Designing a minibinder against a Streptomyces peptidase S74 domain-containing protein

Target sequence: MPEPLTDEYLRETQQIISAVPAGPWDPIPNDYGTPDAVGPISFLETASDEYQMPVIAFVGHAREALPRYVGEVSRQRAQIRALEHRVRQLEQPKDGDRRDC

Starting minibinder: PPSPRLRPRFAEDGSVSPAESERQWEAFREALRLYIPLLEAQFESGPASPEMRRMYEAGRRAFLP

Predicted structure:
């Protein structure tokens, strides 16, 4: 499970999210008024009905939230790398040209 | 308790093959496993509503081993 959060993995996750139908993925009630689908995803019979409604909500919420979280993580990782690069430059006197003053 | 069984319903009109629908769902299921720790980190930065906590716990139970 602990796959590193590489830029490649984050980009692939965005591509997956973009390839499935767009949201919002709302709960869809069955004939008895109990949600048994969310957007394009149906539930087959489950062993525990008490968790079905929050799982439906989780999937629908994730459809909207996951691209935002992935984008923010990607931005923060790029910013960290840029700052680390600048720190290395400041710590390496050979990095610049000779100073005039 | 066993995880809920989910089946994609993409395009019963045949615009997407059943095999492609299954691949898309499996890929999205894997992305949901990334979402769970991101959501947990969000709770640690501030209070979460009871609804958000119920969703988070249900997602962990359904999609993590």
């Amino acid at each position: 499970m602990p796959e590193p959060l590489t830029d490649e993995y984050l980009r692939e996750t965005q591509q997956i999210i973009s390839a499935v139908p767009a949201g919002p993925w709302d709960p869809i009630p069955n004939d008895y008024g109990t949600p048994d689908a969310v957007g394009p995803i149906s539930f087959l019979e489950t062993a525990s009905d008490e968790y079905q409604m929050p799982v439906i909500a989780f999937v629908g919420h994730a459809r909207e939230a996951l691209p935002r979280y992935v984008g923010e993580v990607s931005r923060q990782r790029a910013q960290i790398r840029a700052l680390e690069h600048r720190v290395r430059q400041l710590e390496q006197p050979k990095d610049g040209d000779r100073r005039d003053c | 308790p066993p995880s809920p069984r989910l089946r994609p319903r993409f395009a019963e009109d045949g615009s997407v093959s059943p095999a492609e629908s299954e691949r898309q769902w499996e890929a999205f299921r894997e992305a949901l496993r990334l979402y769970i720790p991101l959501l947990e980190a969000q709770f640690e930065s501030g209070p979460a509503s009871p609804e958000m906590r119920r969703m988070y716990e249900a997602g962990r139970r359904a999609f993590l081993p």

All structures and binding outcomes here are computational predictions, and none has been measured.

Problem: A candidate puts phenylalanine in place of both Arg9 and Gln24, and glutamine in place of Phe28. Arg9 forms a backbone hydrogen bond with target Pro40 and touches Ser42, Gln24 meets target Val20, and Phe28 meets target Trp25 and Arg63. How does binding change?

Solution: Predicted binding erodes sharply against the baseline, the best design so far. No reliable bound arrangement emerges. Losing Phe28's aromatic packing may contribute, but the mutations are not separated.

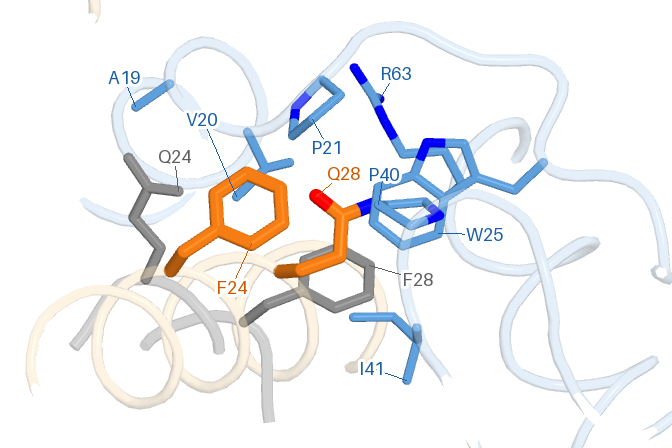
Gln28 and Phe24, overlaid on the baseline pose near target Val20, Trp25 and Arg63, with old side chains gray, new ones orange and target residues blue. Dashes in these pictures mark polar contacts in a single prediction; the text follows the consensus of the predictions, so the two can differ.

Problem: Would you keep or drop phenylalanine in place of Arg9 alone, on the strand beside target Pro40 and Ser42?

Solution: Either way; predicted binding barely shifts, so the baseline stays. Phe9 rests against target Pro40 and Ile41, perhaps offsetting the lost backbone bond. This directs suspicion for the previous result toward positions 24 and 28.

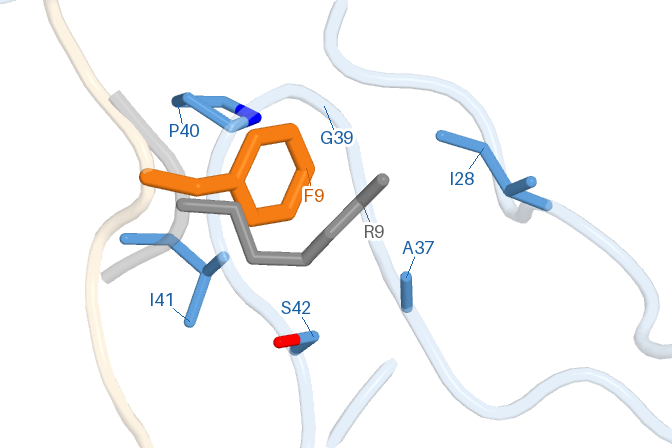
Phenylalanine replacing Arg9, near target Pro40, Ile41 and Ser42.

Problem: Gln42, in the binder's first helix, only grazes target Tyr69. Does glutamate in its place hurt binding?

Solution: No, predicted binding is essentially unchanged, and the baseline stands. Glu42 hydrogen-bonds to Tyr69, but such a bond at the interface's edge probably gains little over bonding to water.

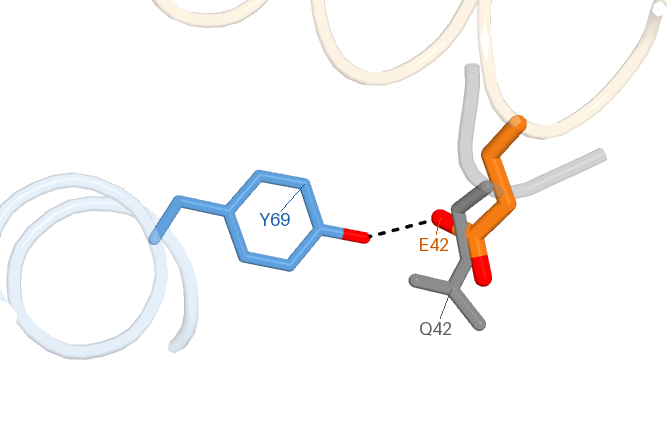
Glutamate replacing Gln42, beside target Tyr69.

Problem: Leu32, in the same helix, lies against target Phe58. How does tyrosine in its place change binding?

Solution: It greatly erodes predicted binding, leaving no dependable pose. A bulky ring with a polar hydroxyl probably fits this hydrophobic spot less well than leucine.

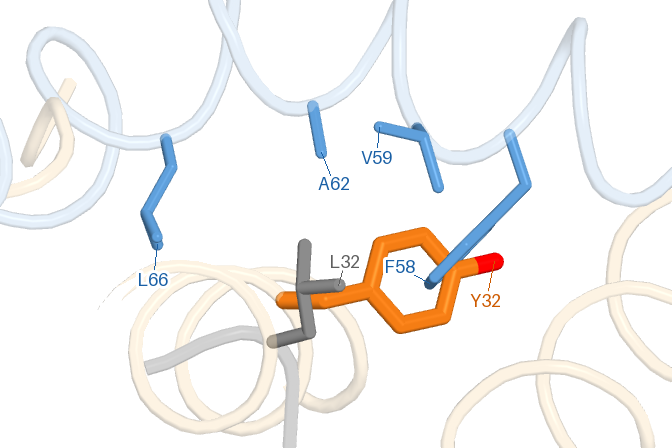
Tyrosine replacing Leu32, overlaid on the baseline pose near target Phe58 and Val59.

Problem: Alanine goes in place of Arg7, Glu30 and Phe63. Arg7 pairs its backbone with target Ser42 and touches Leu44, Glu30 brushes target Tyr9, and Phe63 sits on target Phe58 and Val59. Keep or drop?

Solution: Drop it; predicted binding suffers badly, and no convincing complex forms. Stripping away Phe63's hydrophobic surface is one plausible cause among the three.

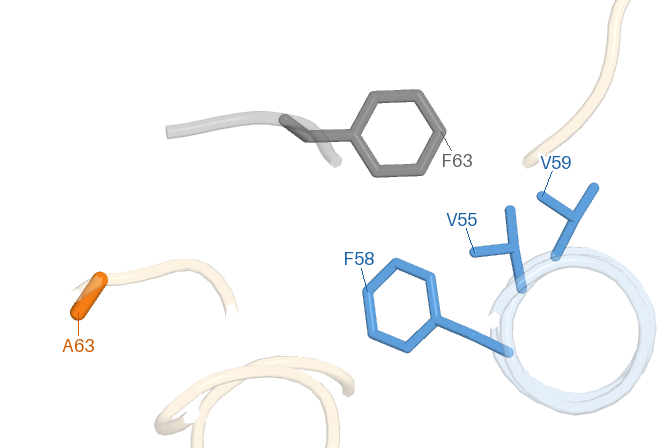
Alanine replacing Phe63, overlaid on the baseline pose near target Val55, Phe58 and Val59.

Problem: A candidate has phenylalanine in place of Leu6, isoleucine in place of Leu38 and methionine in place of Phe63. Leu6 contacts target Ile41 and Phe43, Leu38 skims target Leu66, Tyr69 and Val73, and Phe63 covers target Phe58 and Val59. Does this hurt binding?

Solution: Yes, predicted binding falls, and the pose is uncertain. All three positions stay hydrophobic, so shape may matter as well as greasiness.

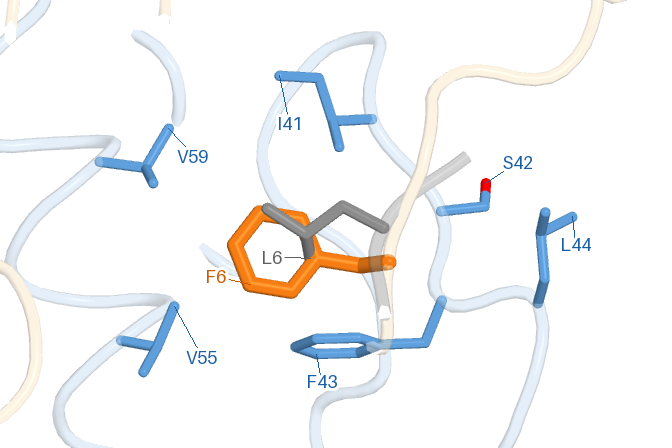
Phenylalanine replacing Leu6, near target Ile41, Phe43 and Leu44.

Problem: What happens with isoleucine in place of Leu6, glutamate in place of Gln42 and alanine in place of Gly59? Leu6 meets target Ile41 and Phe43, while Gln42 and Gly59 lightly touch target Tyr69 and Phe58, respectively.

Solution: Predicted binding drops steeply, with no settled pose. Glu42 was neutral alone. A methyl group at 59 might crowd the second helix against Phe58, though nothing isolates that effect.

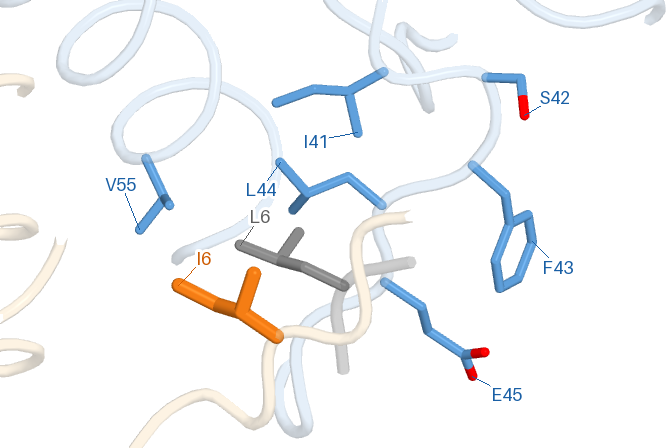
Isoleucine replacing Leu6, near target Ile41, Phe43 and Leu44.

Problem: Would you keep methionine in place of both Glu30 and Gly59, with tryptophan in place of Arg61? Glu30 and Gly59 graze target Tyr9 and Phe58, respectively, and Arg61 leans on target Tyr51.

Solution: Drop it; predicted binding is far weaker, and the binder's placement is unreliable. Added bulk along the second helix may obstruct its approach to the target.

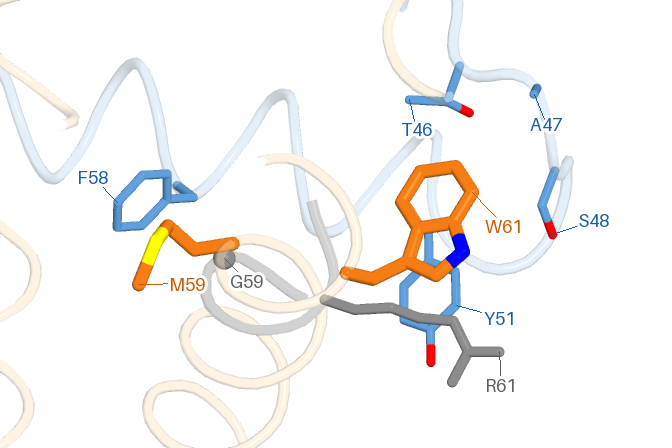
Tryptophan replacing Arg61 and methionine replacing Gly59, near target Tyr51 and Phe58.

Problem: Ala58, in the binder's second helix, nestles against target Pro54 and Val55. Does proline in its place hurt binding?

Solution: Yes, severely, in a prediction that finds no firm pose. Proline lacks the amide hydrogen that helical bonding needs, so it probably distorts this helix.

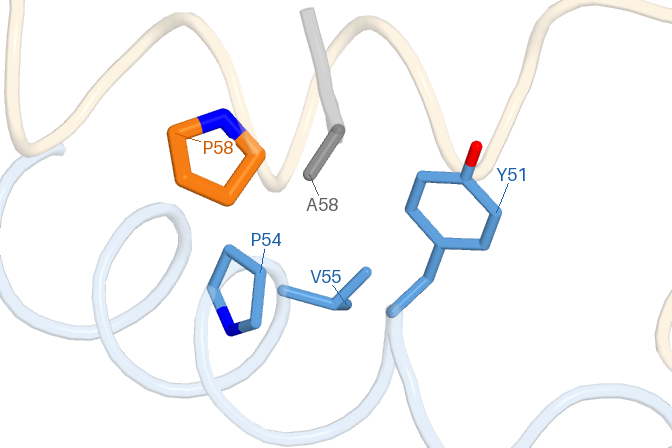
Proline replacing Ala58, overlaid on the baseline pose near target Tyr51, Pro54 and Val55.

Problem: Tyrosine goes in place of Arg7, and asparagine in place of both Ala27 and Leu38. Arg7 lies along target Ser42 and Leu44, Ala27 touches target Ile16, and Leu38 skims target Leu66, Tyr69 and Val73. How does binding respond?

Solution: Predicted binding erodes heavily, without a trustworthy pose. Asparagine is polar and a poor helix former, so it may suit neither hydrophobic site, although Tyr7 could also contribute.

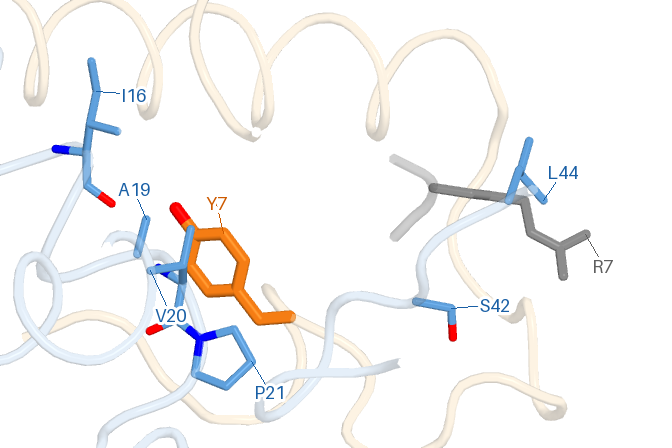
Tyrosine replacing Arg7, overlaid on the baseline pose with target Val20, Ser42 and Leu44.

Problem: Keep or drop isoleucine in place of Leu6, alanine in place of Pro8 and glycine in place of Ser15? Leu6 contacts target Ile41 and Phe43, Pro8 brushes target Pro40 and Ile41, and Ser15, in a loop, has no consistent partner.

Solution: Drop it; predicted binding suffers greatly, and no clear pose appears. The contacts do not explain this, though glycine might loosen the loop.

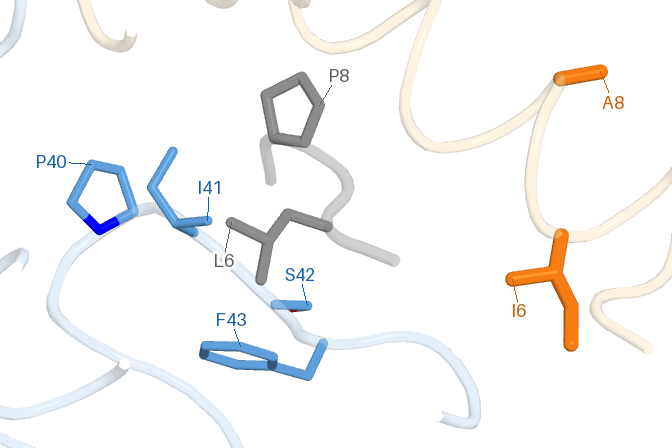
Isoleucine replacing Leu6 and alanine replacing Pro8, overlaid on the baseline pose near target Pro40, Ile41 and Phe43.

Problem: A candidate carries lysine in place of Arg7, proline in place of Ala27 and isoleucine in place of Met55. Arg7 adjoins target Ser42 and Leu44, Ala27 meets target Ile16, and Met55 spans target Ala57, Phe58 and His61. Does this hurt binding?

Solution: Yes, predicted binding declines, and the pose is doubtful. Proline may kink the first helix, or branched isoleucine may lack methionine's reach.

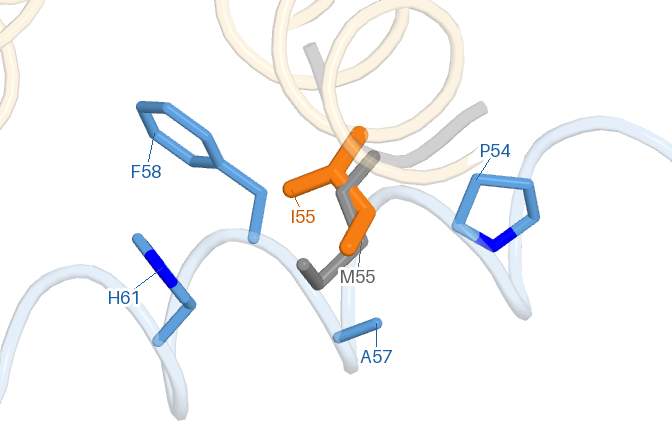
Isoleucine replacing Met55, near target Ala57, Phe58 and His61.

Problem: What follows from threonine in place of Ile36, phenylalanine in place of Gln42 and tyrosine in place of Phe63? Ile36 and Phe63 both press on target Phe58, Phe63 also reaches Val59, and Gln42 grazes target Tyr69.

Solution: Predicted binding weakens greatly, with no credible pose. Bringing hydroxyl groups to the hydrophobic patch around Phe58 may be costly, but no single mutation can be blamed.

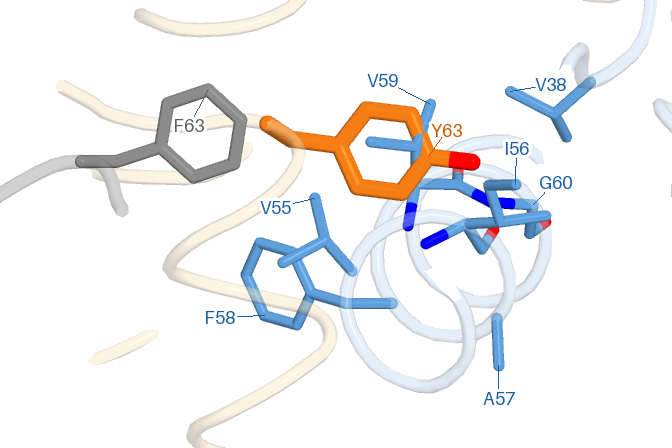
Tyrosine replacing Phe63, overlaid on the baseline pose near target Val55, Phe58 and Val59.

Problem: Binder Ala62 rests on target Val55. Would you keep or drop lysine in its place?

Solution: Drop it; predicted binding falls a long way, and no stable placement is found. A long, charged side chain probably suits this nonpolar contact poorly.

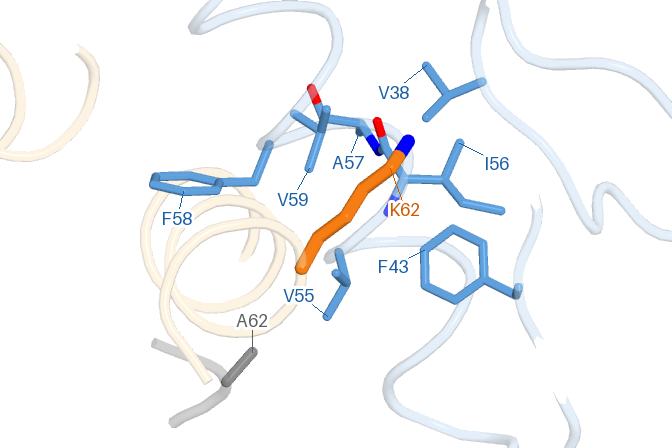
Lysine replacing Ala62, overlaid on the baseline pose near target Phe43, Val55 and Val59.

Problem: Alanine goes in place of Pro8, arginine in place of Glu30 and valine in place of Ala62. Pro8 brushes target Pro40 and Ile41, Glu30 brushes target Tyr9, and Ala62 rests on target Val55. Does this hurt binding?

Solution: No, it helps greatly in the prediction, and this candidate becomes the baseline. Arg30 forms salt bridges with target Glu3 and Glu12, packs against Tyr9 and makes a hydrogen bond with it involving the backbone. Ala8 contacts target Phe43, and Val62 stays on Val55.

The binder's strand gains backbone bonds from Arg7 to target Glu45, Arg9 to Ser42 and Ala11 to Pro40. Meanwhile, Leu6 leaves target Ile41, Phe10 leaves target Pro21, and Tyr35 loses its hydrogen bond to target His61. Reversing the charge at 30 plausibly suits the acidic patch, and removing proline may let the strand realign, but the credit cannot be divided.

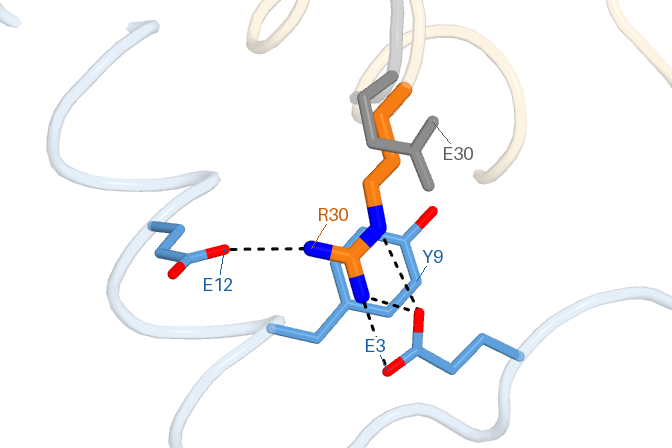
Arginine replacing Glu30, with target Glu3, Tyr9 and Glu12.

Problem: In this baseline, Leu6 contacts target Phe43 and Thr46. How does isoleucine in its place change binding?

Solution: It boosts predicted binding and is carried forward. Ile6 packs against target Leu44, and Arg9 gains a backbone bond with target Phe43. Isoleucine's branched side chain favors strands, which may steady the pairing. It appeared earlier in two poorly scoring combinations, so its value may depend on the realigned strand, or its companions may have masked it.

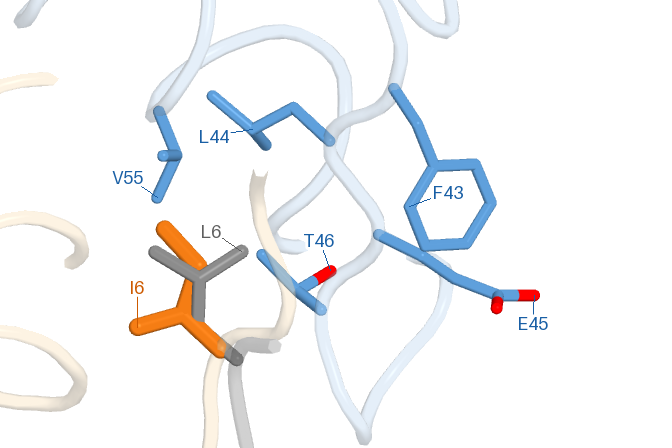
Isoleucine replacing Leu6, near target Phe43, Leu44 and Thr46.

That candidate is the best overall, carrying Ile6, Ala8, Arg30 and Val62, with a confidently modelled interface and far better predicted binding than the start.

Final sequence: PPSPRIRARFAEDGSVSPAESERQWEAFRRALRLYIPLLEAQFESGPASPEMRRMYEAGRRVFLP

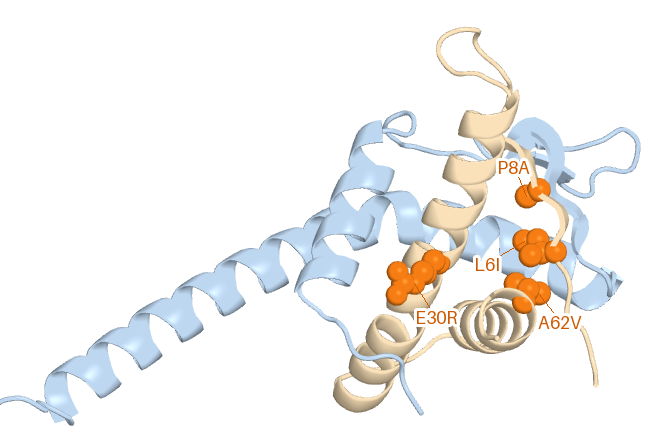
The final complex, with the target pale blue, the binder pale orange and the mutated side chains as orange spheres.

The predictions favor a binder strand that pairs with the target's backbone from Pro40 to Ala47, with isoleucine at 6 and alanine at 8 against target Leu44. They favor aromatic Phe10 and Phe28 near target Val20 and Trp25, and positive charge at 30, alongside Arg33, facing the acidic patch of target Glu3 and Glu12. Around target Phe58, they favor retaining the binder's largely hydrophobic Leu32, Tyr35, Ile36, Met55 and Phe63, with a compact nonpolar residue at 62 against target Val55.

The clearest things to avoid, each predicted to be costly alone, are tyrosine at 32, proline at 58 and lysine at 62. Enlarging Gly59 and placing polar groups on the hydrophobic helix faces also look unfavorable, though that evidence comes from combined mutations.